# Fitting a nanobody to bacterial ribosome-binding factor A

This site on ribosome-binding factor A mixes exposed hydrophobic side chains with serines, basic residues and accessible backbone. A binder must cover the oily surface while compensating the polar groups for the water it displaces.

Target sequence: MSEFRLARLGEQIREEISALICSGKIKDPRVSSLLSINRVIVSGDLAYAKVYVSSFLDEHKTKQGVRGLENASGFIRTSLAKKLHVRQCPELTFIFDKSIKEGIDMVNKLESLEYFTDPDEDEGTAGSSEAD

Starting nanobody: EVQLVESGGGLVKPGGSLRLSCAASGFISGINQEAWFRQAPGKEREFVSAISRSGTTDYADSVKGRFTISRDNAKNSLYLQMNSLRAEDTAVYYCAAIVRVGPYRIRVYWGQGTLVTVSS

Computed backbone of the complex, before any changes:
């Protein structure tokens, strides 16, 4: 499978799961539209997909959201199969992504930089390559 | 890129009310959700409230029942109505947004903050 096709499928899965969350179709009360699906990585054999989940909410509430998504995975897979016109949807693994929490922790540590992430922390190294 | 600008901070007596505003500009179509955080002197920045694109809200336990988050999509503005203010609500209040800037990339943007002082 090409890397581009896998990446496209991952984005389609992310969009569809996000839509299910946002529309309230997932009935587990731990799943709120404050959950953000950051990215989806699909295995080359299409058997598995890792779904990365984060939010502004505290770690406990976000992890409860992850457990709610896991509980709803059968429903989610059925909806994905219908929407994406696939006979078998990858098995979904929902993973707590700490990227938002780490960004908040960095602000607390470094005291409110104008942006979380330096525009390019790699730029601080000498020897950037030149194209021409 | 998203710019967030807070306003509405000030001095208020305990039991009083204030309404904070946060105007968003730039790549606002990528905003997934918005939040208010606050940072008291000598303390870490802490979560106050969040609102999703669909209007789902959540609040820190310390502000539930007193603060209300809302947004005006026509003005691209986020609000925090703060009632029954207490001395411990004194802080710089920051607006924040989660923005999808690419297929595998989200960023959190912050405003510069607005000071709320609750003092008798």
């Amino acid at each position: 499978m090409s890397e581009f096709r896998l990446a496209r499928l991952g984005e389609q899965i992310r969009e569809e799961i996000s839509a299910l969350i946002c529309s309230g179709k997932i009935k587990d009360p731990r799943v709120s539209s404050l959950l953000s699906i950051n990215r989806v990585i699909v295995s080359g054999d299409l058997a598995y997909a890792k779904v990365y989940v984060s939010s502004f909410l505290d770690e406990h509430k976000t992890k409860q959201g992850v457990r709610g998504l896991e509980n709803a995975s059968g429903f989610i897979r059925t909806s994905l199969a219908k929407k994406l016109h696939v006979r078998q949807c990858p098995e979904l693994t929902f993973i707590f992504d700490k990227s938002i929490k780490e960004g908040i922790d960095m602000v607390n540590k470094l005291e409110s930089l104008e942006y979380f992430t330096d525009p390019d922390e790699d730029e601080g190294t000498a020897g950037s390559s030149e194209a021409d | 890129e998203v710019q967030l600008v807070e306003s509405g901070g000030g001095l208020v007596k305990p039991g009083g009310s204030l309404r904070l505003s946060c105007a968003a500009s730039g790549f606002i179509s990528g905003i997934n959700q918005e939040a208010w955080f606050r940072q008291a002197p000598g303390k870490e920045r802490e979560f106050v409230s969040a609102i999703s694109r669909s209007g789902t809200t959540d609040y820190a336990d310390s502000v539930k029942g007193r603060f209300t988050i809302s947004r005006d999509n026509a003005k691209n503005s986020l609000y925090l109505q703060m009632n029954s203010l207490r001395a411990e609500d004194t802080a710089v209040y920051y607006c924040a947004a989660i923005v999808r800037v690419g297929p595998y990339r989200i960023r959190v943007y912050w405003g510069q903050g607005t000071l709320v002082t609750v003092s008798s």

All structures and outcomes here are computed, with each substitution judged from a modelled interface rather than measured. Numbering is sequential along each chain and follows no antibody scheme. Target residues are labelled as such; all others belong to the nanobody. Each trial modifies the baseline, the best design so far.

## Trial 1: I98K+V108P

In CDR3, I98 and V108 both rest against target F56 and I100, and V108 also reaches target F116. Predicted binding is sharply reduced, and the pair is discarded.

No reliable bound arrangement emerges. Burying a lysine charge or constraining the backbone with proline could each be responsible.

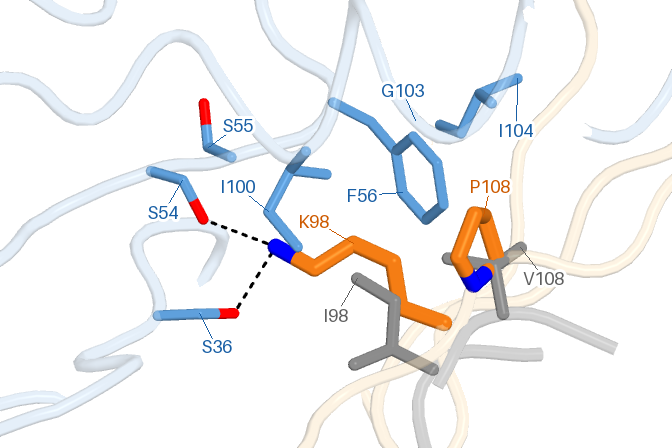
I98K+V108P near target F56, I100 and I104, with old side chains gray, new ones orange and target residues blue. Each close-up shows one of several predicted models, with close polar atoms joined by dashes; only those that persist from model to model count as bonds in the text.

## Trial 2: N32E

N32, in CDR1, only grazes target S36. The substitution is predicted to boost binding and joins the baseline.

E32 hydrogen-bonds to target S36, probably helped by its longer reach. Elsewhere, Q39 gains a hydrogen bond to target E111 and P103 meets target E11, while W110 leaves target V107.

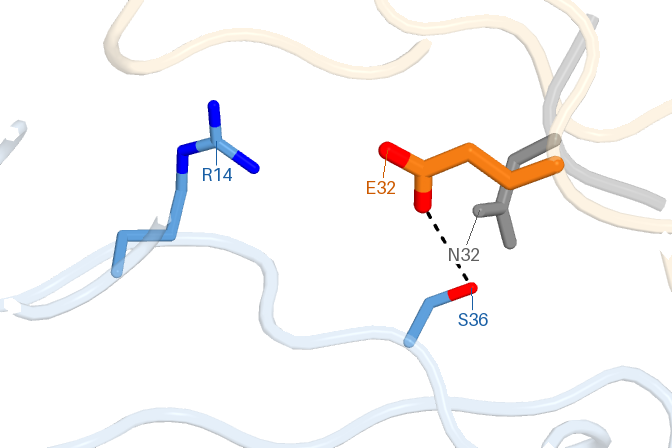
N32E beside target R14 and S36.

## Trial 3: S54N

S54, in CDR2, hydrogen-bonds to target S33. Predicted binding is essentially unchanged, so the baseline keeps serine.

N54 preserves that bond and adds one to the backbone of target C22. The extra bond may merely repay the cost of shedding water.

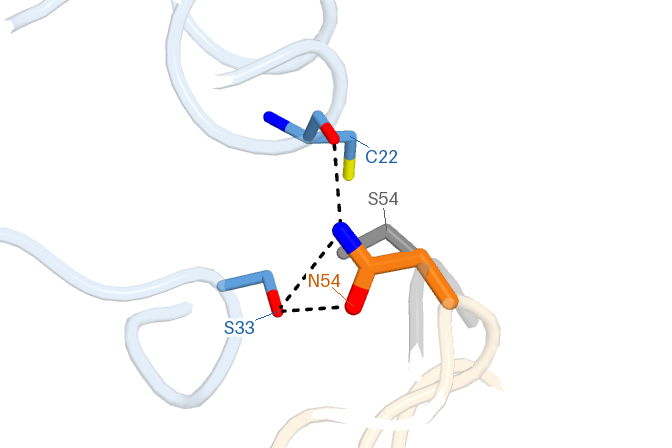
S54N with target C22 and S33.

## Trial 4: T56G

The CDR2 residue T56 hydrogen-bonds to target S33 and leans on target L34. Glycine leaves predicted binding about the same and is not adopted.

G56 scarcely reaches either residue, and Y104 loses a hydrogen bond to the backbone of target A7. A50 now contacts target L34, perhaps compensating.

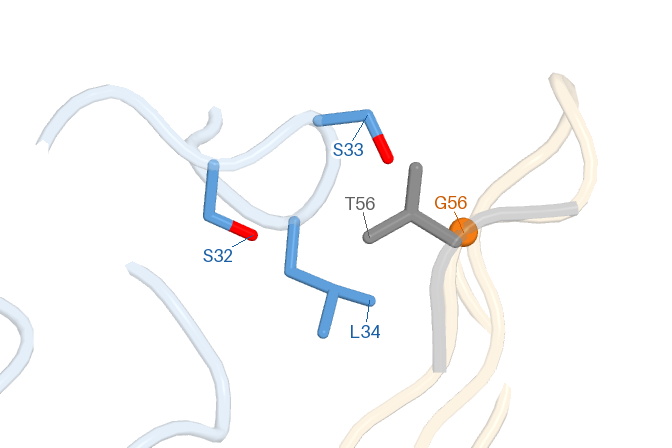
T56G alongside target S32, S33 and L34.

## Trial 5: Q33V+S54Y+V108F

Q33, in CDR1, lies against target L34 and F56, hydrogen-bonding to the former's backbone and to target S36. S54 bonds to target S33, and V108 touches target F56 and I100. The combination is predicted to diminish binding greatly and is dropped.

V33 keeps only target F56, Y54 rests on target C22, and F108 contacts target I100 and A131. E32 also loses its bond to target S36. The missing hydrogen bonds plausibly matter, although no single substitution can be blamed.

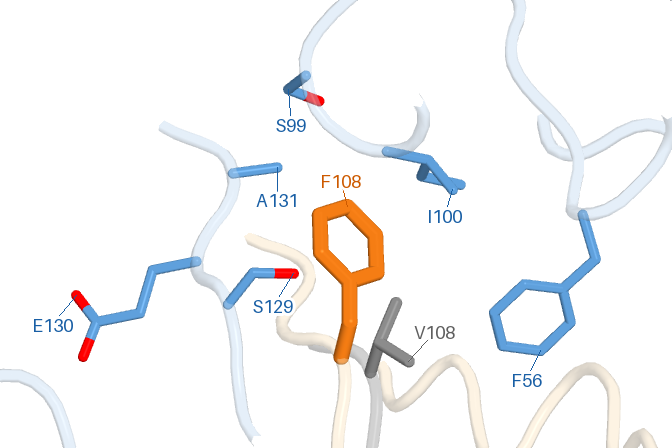
V108F among target F56, I100 and A131.

## Trial 6: S54I+D58Y+R100N

S54 bonds to target S33, while D58, also in CDR2, touches target L57 and forms a salt bridge with target K61. In CDR3, R100 bonds to the backbone of target I37 and N38 but presses against the similarly charged target R14. Predicted binding is roughly unchanged, and the baseline stands.

I54 contacts target C22 and S33, Y58 lies against target L57 and K61, and N100 loses the backbone bonds. Relief of repulsion and a new salt bridge from E32 to target R14 may offset the losses.

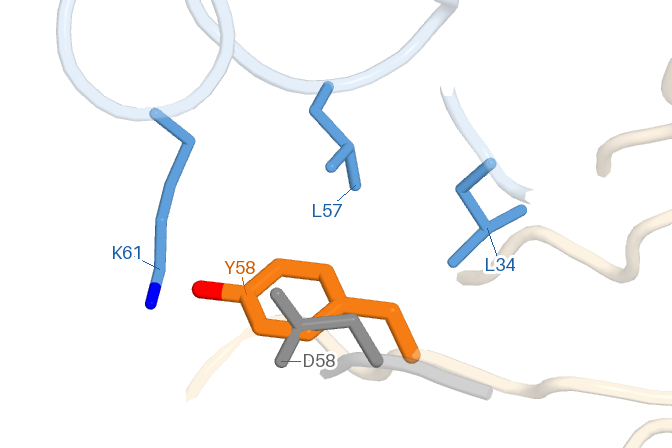
D58Y near target L34, L57 and K61.

## Trial 7: A96M+P103Y

Within CDR3, A96 touches target F56 and P103 touches target E11. Predicted binding is greatly reduced, so neither substitution is kept.

The complex cannot be modelled with confidence. Methionine may crowd target F56, or removing proline may loosen the loop.

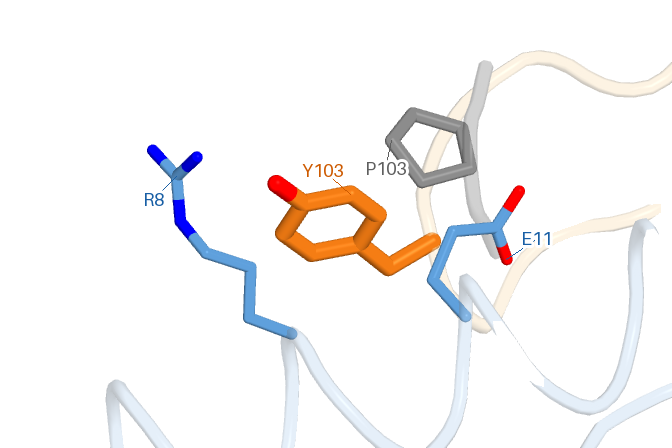
P103Y beside target R8 and E11.

## Trial 8: A50F+S52E+Y104M

In CDR2, A50 skims target L34, while S52 contacts target S33 and L34, bonding to the serine. Y104, in CDR3, rests on target A7 and R39 and bonds to the alanine's backbone. These substitutions are predicted to diminish binding severely and are set aside.

The nanobody's placement becomes uncertain, leaving no contacts to interpret. Crowding by two larger CDR2 side chains is one possible cause.

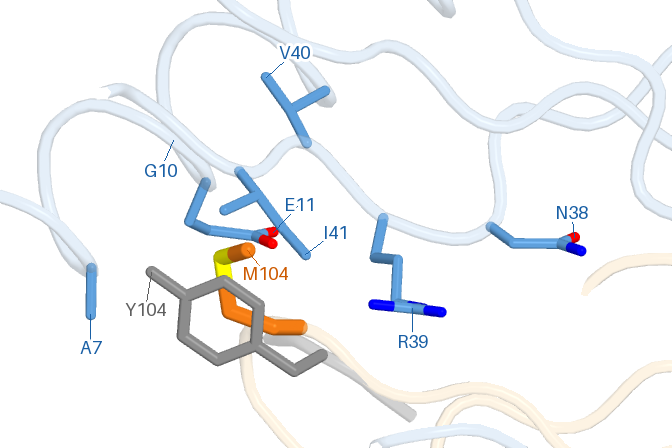
Y104M near target A7, R39 and V40.

## Trial 9: E34D+I51F

E34 in CDR1 and I51 in CDR2 make only glancing contact with target F56 and L34, respectively. Predicted binding is reduced, and the baseline stays.

Both replacements remain peripheral, and A50 gains contact with target L34. The contacts do not explain the decline.

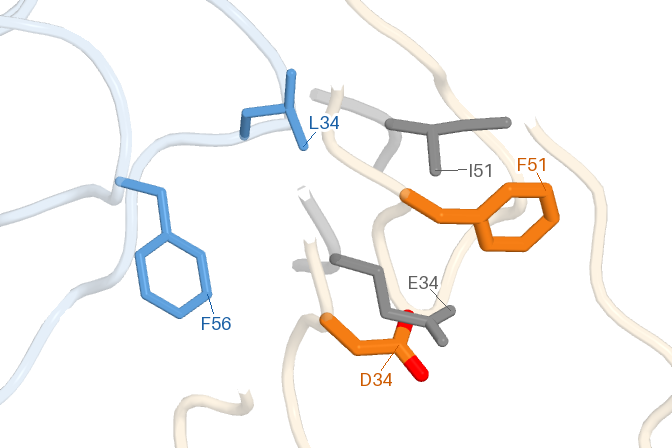
E34D+I51F with target L34 and F56.

## Trial 10: D58S+A96V+Y104F

D58 engages target L57 and K61, A96 meets target F56, and Y104 contacts target A7 and R39. A large reduction in predicted binding rules this combination out.

V96 and F104 preserve their packing, but S58 loses the salt bridge and F104 lacks the hydroxyl that bonded to the target backbone. E32's bond to target S36 also disappears. Accumulated polar losses are a likely cause.

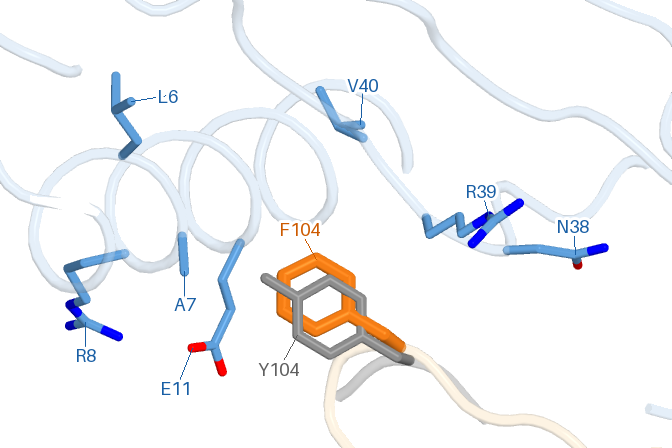
Y104F among target A7, E11 and R39.

## Trial 11: A35V+T56L+D58L

A35, in CDR1, sits against target F56. T56 contacts target S33 and L34, and D58 contacts target L57 and K61. Predicted binding is sharply reduced, and all three substitutions are discarded.

No dependable binding geometry results. Extra bulk beside target F56 and the loss of two polar groups could both contribute.

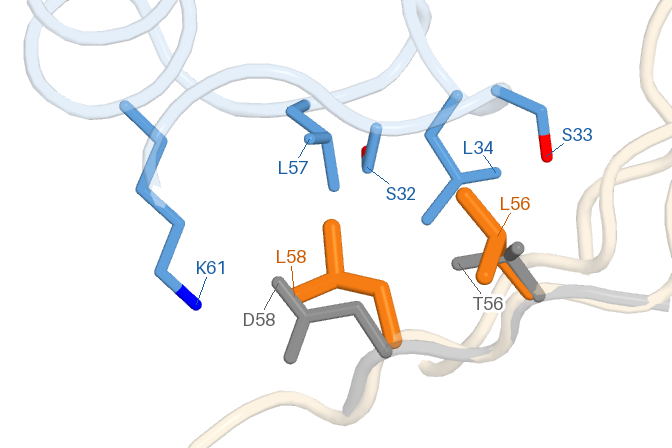
T56L+D58L laid onto the baseline's pose, near target S33, L34, L57 and K61.

## Trial 12: S52A+I106L

S52 bonds to target S33 and touches target L34, while I106, in CDR3, contacts target N38 and I100. Predicted binding is improved, and both substitutions enter the baseline.

A52 retains the packing without the hydrogen bond, L106 keeps only target N38, and T56 loses its bond to target S33. These contacts do not explain the gain, although alanine may be less costly to bury than serine.

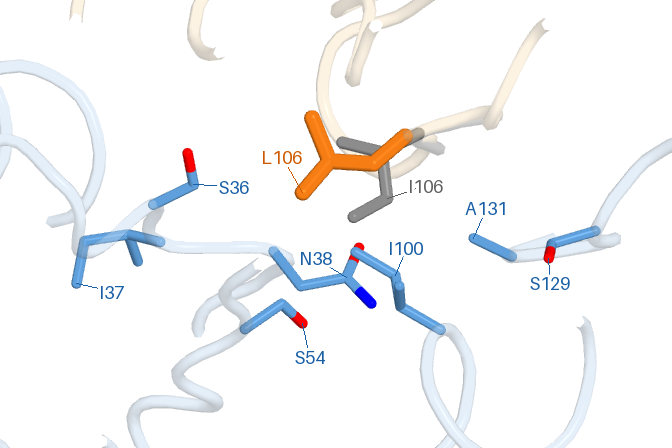
I106L near target N38 and I100.

## Trial 13: S54N+Y104N+V108L

S54 bonds to target S33, Y104 engages target A7 and R39, and V108 touches target F56 and I100. Together the substitutions are predicted to boost binding, and all are carried forward.

N54 again adds a bond to the backbone of target C22. N104 retains target R39 and bonds to the backbone of target V40, while L108 spans target F56, G103 and I104. Because S54N alone was neutral earlier, the CDR3 changes seem likelier contributors, but neither is isolated.

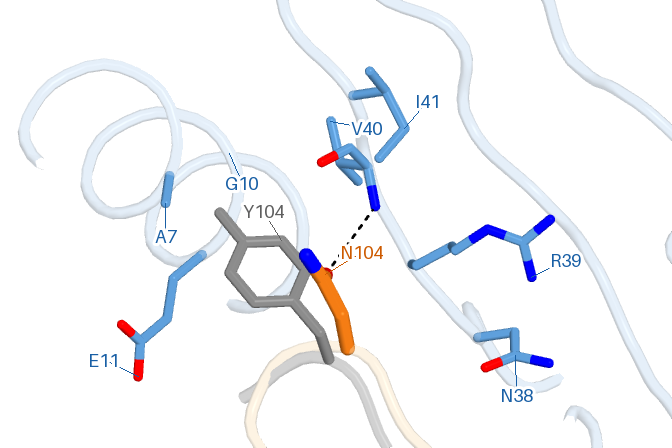
Y104N beside target A7, R39 and V40.

## Trial 14: Q33A+L106N

Q33 now hydrogen-bonds to target S36 and to the backbone of target L34 and F56. L106 rests on target N38. The pair is predicted to diminish binding and is not retained.

A33 touches only target F56, N106 bonds to target N38, and L108 loses target I104. The new bond and a salt bridge from E32 to target R14 apparently cannot replace the lost packing and glutamine's network.

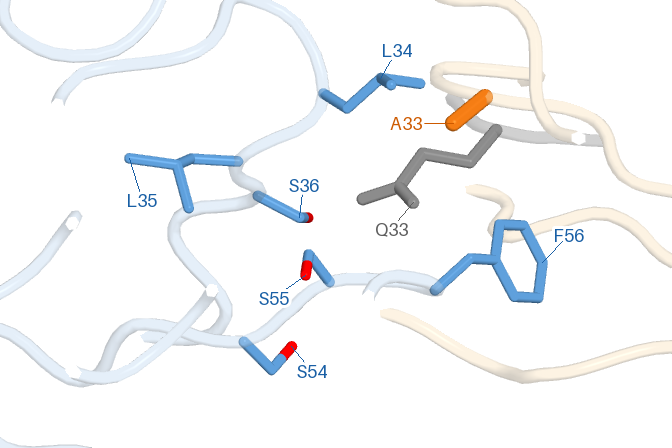
Q33A with target L34, S36 and F56.

## Trial 15: R100Y

R100 bonds to the backbone of target I37 and N38, close to the positive charge of target R14. With tyrosine, predicted binding is reduced, so arginine stays.

Y100 contacts and hydrogen-bonds to target R14 and I37, but the bond to target N38 is gone, and L108 loses target I104. These losses may outweigh the relief of repulsion.

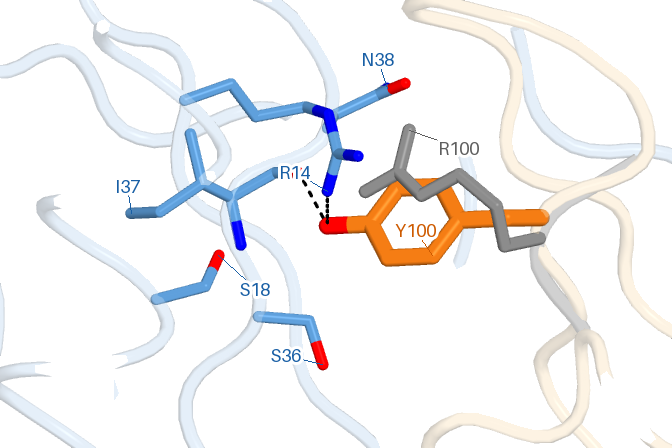
R100Y near target R14, I37 and N38.

## What this target wants

The best design carries N32E+S52A+S54N+Y104N+I106L+V108L. Its predicted binding is greatly improved over the start, and its interface is modelled confidently.

Final sequence: EVQLVESGGGLVKPGGSLRLSCAASGFISGIEQEAWFRQAPGKEREFVSAIARNGTTDYADSVKGRFTISRDNAKNSLYLQMNSLRAEDTAVYYCAAIVRVGPNRLRLYWGQGTLVTVSS

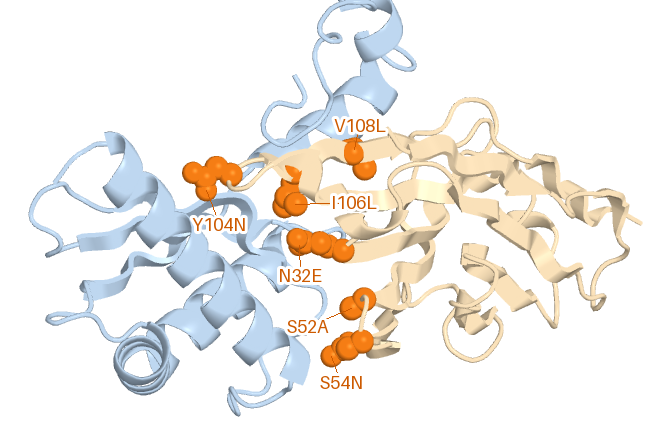
The final complex, with the target pale blue, the nanobody pale orange and side chains that differ from the start as orange spheres.

The predictions favor a hydrophobic cradle around target F56, built from small A35 and A96, aliphatic I98 and L108, and aromatic F37. W110 extends this cover to target I104 and V107.

Around that core, they favor polar side chains that reach target S36 or the target backbone: E32, Q33, R100 and N104. Small residues at 50 and 52 suit target L34, and D58 pairs with target K61, while positions 54 and 56 tolerate some change.

The predictions discourage charge, proline or excess bulk in the cradle, and the uncompensated loss of backbone hydrogen bonds. Most of these cautions rest on combined substitutions, so they apply less certainly to any single position.